# Side-chain swaps in an antibody Fv against a mycobacterial universal stress family protein

Target, a universal stress family protein from Mycobacterium: MSVVVGYLAGRVGPSALQLAVRMARTLNTSLRVATIVPKPWLPGSLTQPDYEQWADELAADSAAEAQRYLRKVSDGVEVSYLHHEHRSVSGGLIEVVEEAHAEMLVLGSFPSGRRARVLIGSTADWLLHSSPVPVAISLASTTPTPAG

Starting Fv, numbered sequentially along each chain: VH: EVQLQESGPSLVKPSQTLSLTCSVTGDSVTRYDWSWIRKFPGNKLEYMGYITYSGGTTYHPSLKSRISITRDTSKNQYYLQLNSVTTEDTATYYCASGNLSVWGAGTTVTVSS VL: DIVLTQSPATLSVTPGDSVSLSCRASQSIDTRLHWYQQKSHESPRLLIKYSLLLESGIPSRFSGSGSGTDFTLSINSVETEDFGMYFCQQSQQTIYTFGGGTKLEIK

Predicted complex (target, then binder):
Amino acid sequence: MSVVVGYLAGRVGPSALQLAVRMARTLNTSLRVATIVPKPWLPGSLTQPDYEQWADELAADSAAEAQRYLRKVSDGVEVSYLHHEHRSVSGGLIEVVEEAHAEMLVLGSFPSGRRARVLIGSTADWLLHSSPVPVAISLASTTPTPAG
Amino acid sequence: EVQLQESGPSLVKPSQTLSLTCSVTGDSVTRYDWSWIRKFPGNKLEYMGYITYSGGTTYHPSLKSRISITRDTSKNQYYLQLNSVTTEDTATYYCASGNLSVWGAGTTVTVSS
Amino acid sequence: DIVLTQSPATLSVTPGDSVSLSCRASQSIDTRLHWYQQKSHESPRLLIKYSLLLESGIPSRFSGSGSGTDFTLSINSVETEDFGMYFCQQSQQTIYTFGGGTKLEIK
């Protein structure tokens, strides 16, 4: 059994990793850091070596970034890193959760706009209706700027 | 699902040419890069070279003078040719995808008189 | 040109033990280090790519770590099917190189 957290360098903040470690520690279980790599919907047109190299490097960069952050905060928690190619982030995360027999899925959120708001994207909204396991969402900072 | 299978002789005499075939199923040979690797007695692995999806080749410098990797897109196969073999070329030969994620079963070739 | 040195040459363990296998590169290869398992009479099987990433279908008891020159493959609670040879491989250079291997055997 494990906790799964979705992570992508440059797109998902480290707060999702923090929440995921706390959940894995509380549940006395391991943590899987999953990167969902976009699988292009291109019938027969993209060269496979170019896509494979790009996907591997994106996943490797994401795992390395996550590991650098988690090294300071993951004491006592077993962490593994994986990637999964899928047309959608939400579909990919559900497949990872099912294959890993996970107890929980952890998501990040993105800050947006000129006003620091918490936005739950369509991925998170869809997963709340479709996930076979409990979903926890790490919210970005909600401290508003003076303009907004 | 891409699958690879090596075929060729198990015994080759010194000074002869070793010729091996890799048959590719599950996708086109023109879609990926393809490699040849060999494993010597004593568990030493050597990357011999590769052919790209567009037909370009790159070889291990120590083999460059006597190695050739080619393909036949109509048969969905790629090939290893190693000229002027010696007993030091005795090994198990593997074909593999360019990123080494998929391997053939391997074929053992002995170079002996 | 990049030499990968694996240690130890042999590990003798009992099923259920946890083990770590080492691979050291002669120069920095960032995270471009990959791990393979090869059992008797089988071809190599990719376990871990880019130092950290678990390949699809590989049990989670396998994990990798390291960057630069020092890399580790860890197996938590060895199972009987895990015995065999383990190789590291670098992809920093166009012509790949492999380590000399570590044999994992039953005690």
């Amino acid at each position: 059994m494990s906790v799964v957290v979705g992570y992508l360098a440059g797109r998902v903040g480290p707060s999702a990793l923090q929440l995921a470690v706390r959940m894995a520690r509380t549940l006395n279980t391991s943590l899987r850091v999953a990167t969902i790599v976009p699988k292009p919907w291109l019938p027969g047109s993209l060269t496979q070596p170019d896509y494979e190299q790009w996907a591997d490097e994106l996943a490797a960069d994401s795992a390395a970034e996550a590991q650098r952050y988690l090294r300071k905060v993951s004491d006592g928690v077993e962490v593994s890193y994986l990637h999964h190619e899928h047309r959608s982030v939400s579909g990919g995360l559900i497949e990872v959760v099912e294959e890993a027999h996970a107890e929980m899925l952890v998501l990040g959120s993105f800050p947006s706009g000129r006003r620091a708001r918490v936005l739950i994207g369509s991925t998170a909204d869809w997963l709340l209706h479709s996930s076979p396991v409990p979903v926890a969402i790490s919210l970005a900072s909600t401290t508003p700027t003076p303009a907004g | 699902e891409v699958q690879l299978q090596e075929s060729g002789p198990s015994l080759v005499k010194p000074s002869q040419t070793l010729s091996l075939t890799c048959s590719v199923t599950g996708d086109s040979v023109t879609r990926y890069d393809w490699s040849w690797i060999r494993k010597f007695p004593g568990n030493k692995l050597e990357y011999m070279g590769y052919i790209t999806y567009s037909g370009g080749t790159t070889y291990h410098p120590s083999l460059k003078s006597r190695i050739s990797i080619t393909r036949d897109t109509s048969k969905n196969q790629y090939y290893l040719q190693l000229n002027s073999v010696t007993t030091e070329d005795t090994a198990t030969y593997y074909c593999a995808s360019g990123n080494l994620s998929v391997w053939g079963a391997g074929t053992t070739v002995t170079v002996s008189s | 040109d990049i030499v990968l040195t694996q240690s130890p040459a042999t590990l003798s363990v009992t099923p259920g033990d946890s083990v770590s296998l080492s691979c050291r590169a002669s120069q920095s290869i960032d995270t471009r280090l990959h791990w393979y398992q090869q059992k008797s009479h089988e071809s190599p099987r990719l376990l871990i790519k880019y130092s950290l990433l678990l390949e699809s279908g590989i049990p989670s008891r396998f994990s990798g770590s390291g960057s630069g020159t020092d890399f580790t493959l860890s197996i938590n609670s060895v199972e009987t099917e895990d015995f065999g040879m383990y190789f590291c491989q670098q992809s920093q250079q166009t012509i790949y190189t492999f380590g000399g291997g570590t044999k994992l055997e039953i005690k």

All structures and changes in binding described here are computed, and none has been measured.

## Heavy-chain Y53Q + light-chain L52F

This design comes out far behind the starting template in the prediction. In the template, heavy-chain Y53 (CDR-H2) rests against target T47 and P49, and light-chain L52 (CDR-L2) against target A63, Q67 and Y81. The variant cannot be placed reliably, so its contacts are unknown. Either the lost tyrosine ring or the bulkier phenylalanine could be responsible.

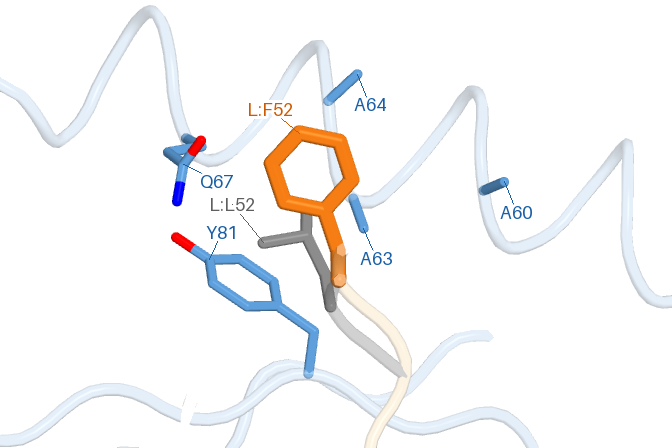
Light-chain L52F beside target A63, Q67 and Y81, with the old side chain gray, the new one orange and target residues blue. These views use one predicted model apiece and draw its polar contacts as dashes; the text counts only contacts that most of the models share.

## Heavy-chain Y53E + light-chain Y50F

The modelled interaction gets much weaker, and no dependable binding geometry emerges. Glutamate replaces the ring over target P49 with a negative charge, possibly unwelcome near target D50. Light-chain Y50 (CDR-L2), which lies against target D56 and A60, loses its hydroxyl. The two effects cannot be separated.

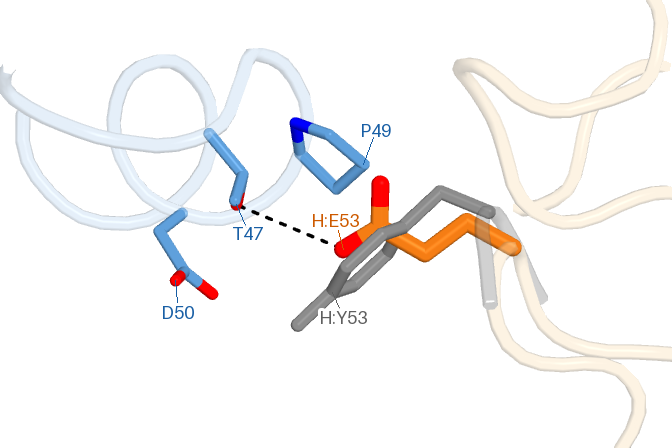
Heavy-chain Y53E near target T47, P49 and D50.

## Heavy-chain D33S + light-chain L52T

The modelled interface deteriorates sharply, leaving the Fv's position uncertain. Both swaps shorten a contacting side chain: heavy-chain D33 (CDR-H1) meets target P49, and light-chain L52 reaches target A63, Q67 and Y81. Reduced packing at either site is a plausible cause.

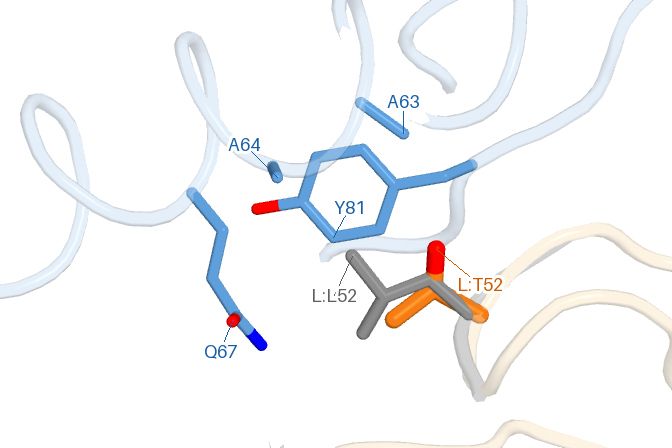
Light-chain L52T, overlaid on the template's pose, near target A63, Q67 and Y81.

## Heavy-chain R31H

This swap falls behind the template in the prediction. Arginine and histidine at this CDR-H1 position both merely graze target Q48 and P49, so the contacts do not explain the loss. Arginine's reach or positive charge may suit this acidic region better.

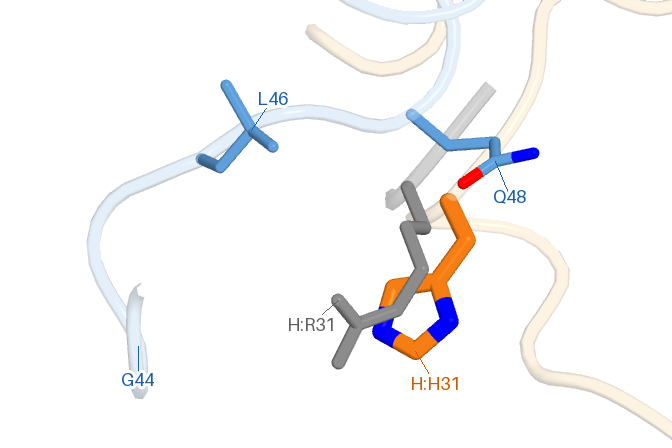
Heavy-chain R31H near target G44, L46 and Q48.

## Light-chain Y50G + L53F

The modelled interaction becomes far weaker, with no trustworthy placement. Glycine removes the ring that covers target D56 and A60. Phenylalanine enlarges light-chain L53 (CDR-L2), which sits between helix residues A59 and A60 and strand residues Y81 and L82 of the target. A gap, crowding or both could result.

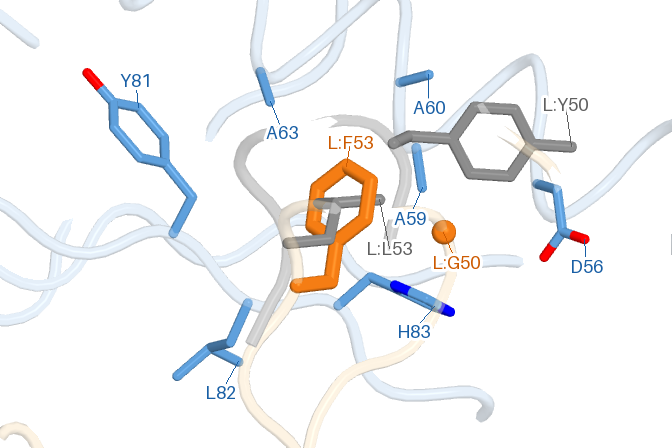
Light-chain Y50G and L53F near target D56, A59, A60, Y81 and L82.

## Light-chain L52D + S56L

The pair lands far behind in the prediction and yields no reliable complex. Light-chain S56 (CDR-L2) only brushes target E99, whereas L52 lies against target A63, Q67 and Y81. A carboxylate on that largely nonpolar patch is probably costly, although neither swap is tested alone.

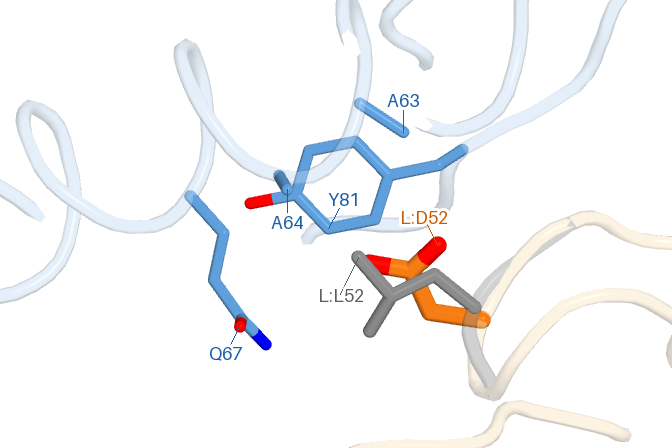
Light-chain L52D, overlaid on the template's pose, near target A63, Q67 and Y81.

## Light-chain D30S

The modelled interface improves, and this design becomes the template. Neither aspartate nor serine at this CDR-L1 position touches the target consistently, but light-chain Y50 gains a contact with target E57. The benefit appears indirect: removing a negative charge may ease the approach to a helix carrying target D56, E57 and D61.

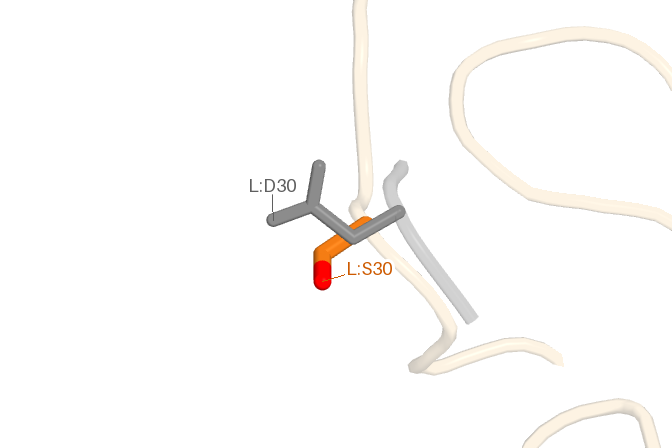
Light-chain D30S, with no target residue close enough to be drawn.

## Heavy-chain Y32N + D33Y

Together these CDR-H1 swaps make the modelled interaction weaker. Heavy-chain Y32 lies against target Q48 and E52, while its asparagine replacement only skims target P49 and E52. The new tyrosine at 33 meets target P49, as the aspartate does. Moving the ring along the loop thus recruits no new partner, but which swap causes the loss is unresolved.

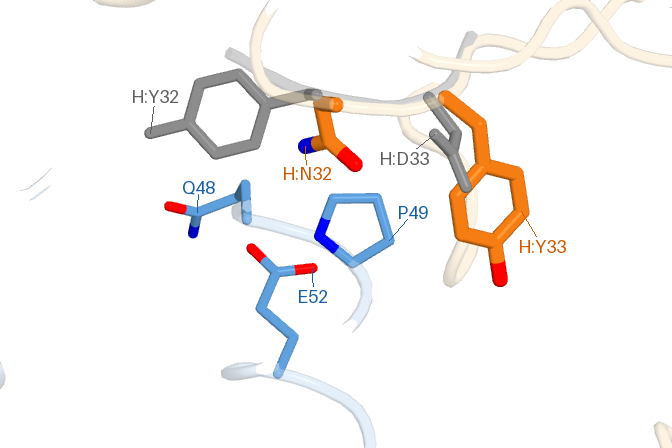
Heavy-chain Y32N and D33Y near target Q48, P49 and E52.

## Heavy-chain R31Q + light-chain Y50F

The prediction puts this design far behind, without a credible bound arrangement. In the current template, heavy-chain R31 hydrogen-bonds to target Q48, and light-chain Y50 covers target D56, E57 and A60. The swaps remove a positive charge and a hydroxyl, both potentially useful against an acidic surface. Y50F has now appeared in two poor designs, each time with another swap.

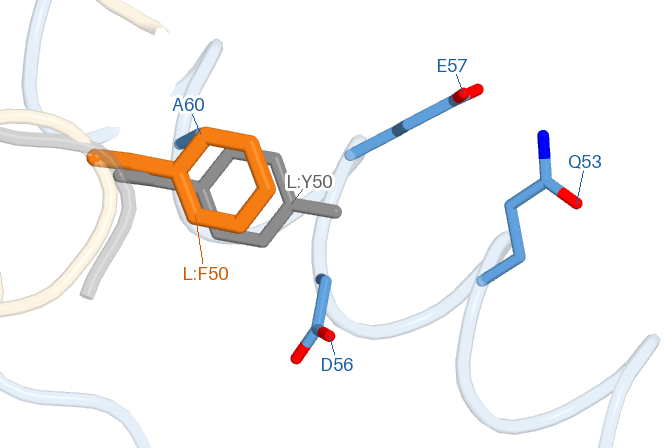
Light-chain Y50F near target Q53, D56, E57 and A60.

## Light-chain L53T

This single swap makes the modelled interaction much weaker. Leucine fills the space bounded by target A59, A60, Y81 and L82, while the threonine variant cannot be positioned with confidence. A shorter, more polar side chain probably leaves this hydrophobic site underfilled.

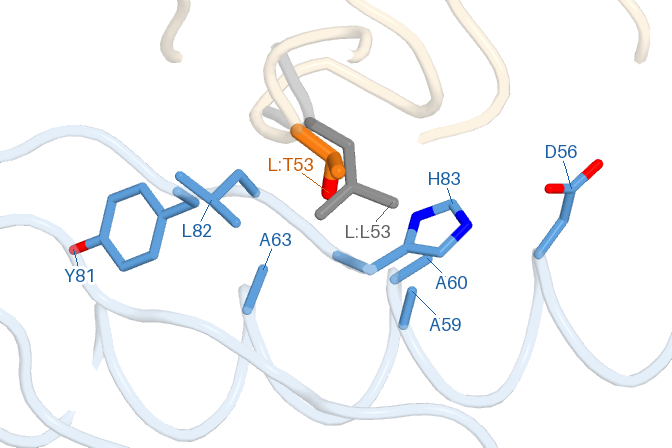
Light-chain L53T near target A59, A60, Y81 and L82.

## Light-chain L53Y

With tyrosine, the modelled interface deteriorates severely. No reliable geometry shows what replaces leucine's contacts with target A59, A60, Y81 and L82. Since smaller and larger residues both fare badly, and phenylalanine also belongs to a poor design, the site seems to select for leucine's shape and nonpolar character.

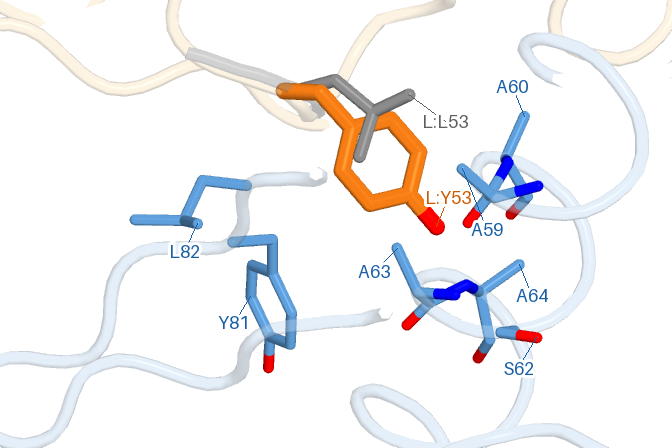
Light-chain L53Y, overlaid on the template's pose, near target A59, A60, Y81 and L82.

## Light-chain L52G

Glycine comes out far behind in the prediction, and the binding mode becomes uncertain. The template's leucine now lies against target A63, A64 and Q67. Deleting the side chain presumably forfeits that packing and may loosen CDR-L2. This swap isolates the value of L52, which the earlier pairs could only suggest.

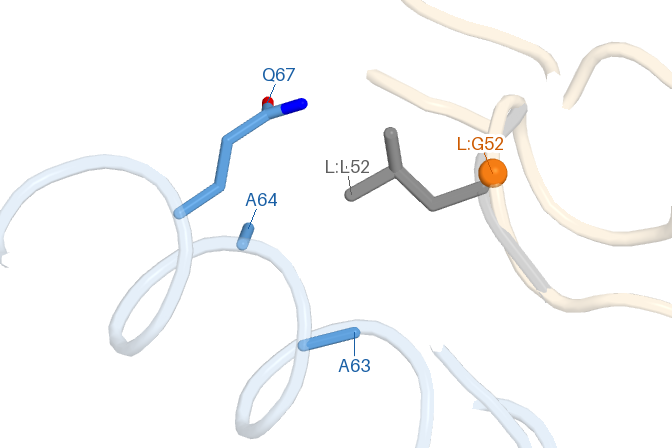
Light-chain L52G, overlaid on the template's pose, near target A63, A64 and Q67.

## Heavy-chain D33N

The modelled interaction gets stronger, and the swap joins light-chain D30S in the template. Asparagine rests on target P49 just as aspartate does, so the contacts alone offer no explanation. Keeping the shape while dropping the charge may reduce repulsion from target D50 and E52. The earlier serine and tyrosine are also neutral, but differ in size and come with other swaps.

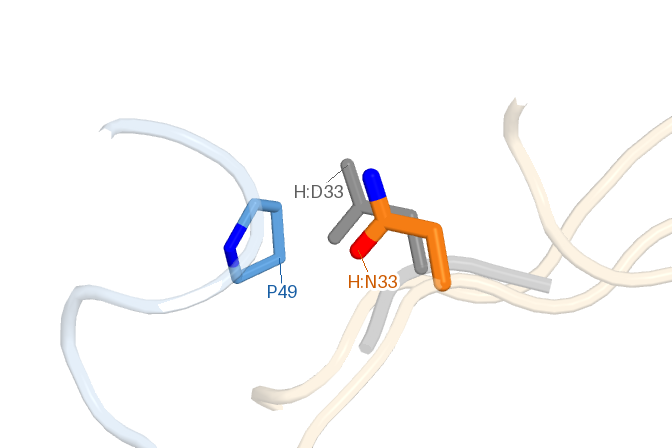
Heavy-chain D33N beside target P49.

## Light-chain Y50W

A large deterioration of the modelled interface follows. Tryptophan still covers target D56, E57 and A60, but light-chain R32 loses its salt bridge to target E57, and light-chain K49 no longer nestles against target D56. The larger ring appears to keep its own contacts at its charged neighbors' expense.

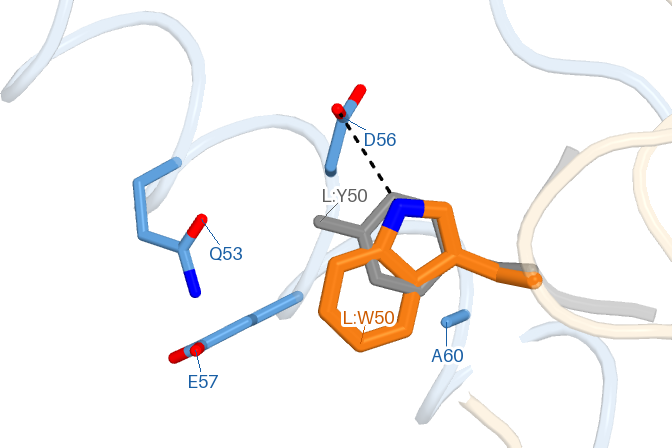
Light-chain Y50W near target Q53, D56, E57 and A60.

## Heavy-chain T30K + light-chain L54F

This pair comes out behind in the prediction. Heavy-chain position 30 (CDR-H1) has no persistent target contact with either residue. Light-chain position 54 (CDR-L2) keeps its backbone hydrogen bond to target Y81, phenylalanine adds contact with target S80, and light-chain L52 gains contact with target Y81. These additions do not explain the decline, which cannot be assigned to either swap.

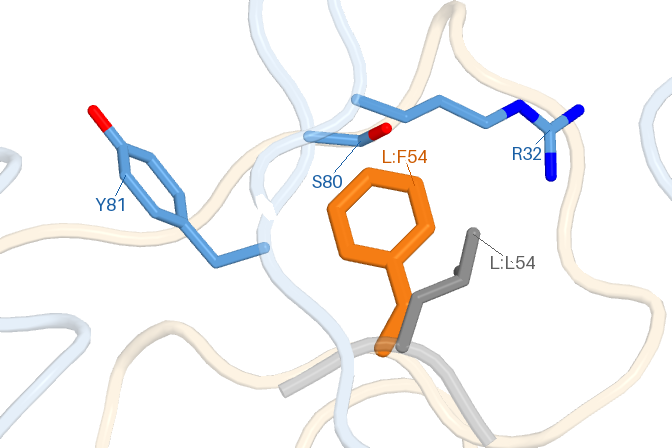
Light-chain L54F near target R32, S80 and Y81.

## Heavy-chain Y32N + light-chain T31L

The design comes out ahead in the prediction, and both swaps enter the template. Heavy-chain position 32 gives up its packing against target Q48 and E52 and only grazes target P49, while light-chain L52 loses target Q67. Light-chain position 31 (CDR-L1), previously without a stable contact, now sets a leucine against target A60. That nonpolar contact may outweigh the losses, though neither swap is isolated.

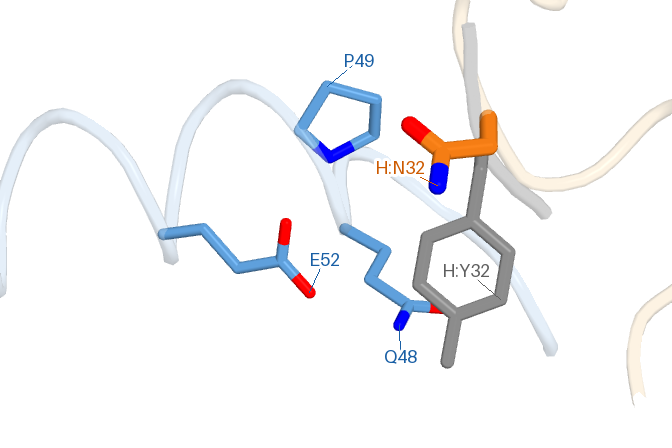
Heavy-chain Y32N near target Q48, P49 and E52.

## The resulting Fv

The best design carries heavy-chain Y32N + D33N and light-chain D30S + T31L. It comes out far ahead of the start in the prediction, with a confidently modelled interface.

Its sequence is: VH: EVQLQESGPSLVKPSQTLSLTCSVTGDSVTRNNWSWIRKFPGNKLEYMGYITYSGGTTYHPSLKSRISITRDTSKNQYYLQLNSVTTEDTATYYCASGNLSVWGAGTTVTVSS VL: DIVLTQSPATLSVTPGDSVSLSCRASQSISLRLHWYQQKSHESPRLLIKYSLLLESGIPSRFSGSGSGTDFTLSINSVETEDFGMYFCQQSQQTIYTFGGGTKLEIK

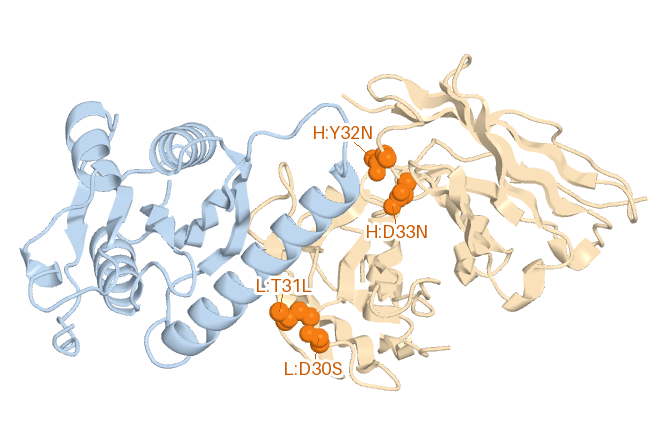
The final complex, with the target pale blue, the Fv pale orange and side chains that differ from the start as orange spheres.

## What the predictions favor

The light chain carries most of the interface. The predictions favor leucine at light-chain 53, against target A59, A60 and Y81, and at 52, against target A63 and A64. Leucine at light-chain 31 extends this nonpolar cover over target A60, though its individual benefit is unproven.

The acidic part of the helix suits tyrosine at light-chain 50, flanked by light-chain K49 and R32, which form salt bridges to target D56 and E57, respectively. The light-chain L54 backbone hydrogen-bonds to target Y81, and light-chain framework N76 to target E78.

At the periphery, the predictions favor neutral residues over aspartate: serine at light-chain 30, and asparagine at heavy-chain 33 against target P49. Arginine is preferred to histidine at heavy-chain 31, and the heavy-chain Y32 ring appears dispensable, at least alongside light-chain T31L.

They disfavor stripping the side chain from light-chain 52, placing smaller polar or bulky aromatic residues at 53, and enlarging the ring at 50, where extra bulk can cost a neighboring salt bridge.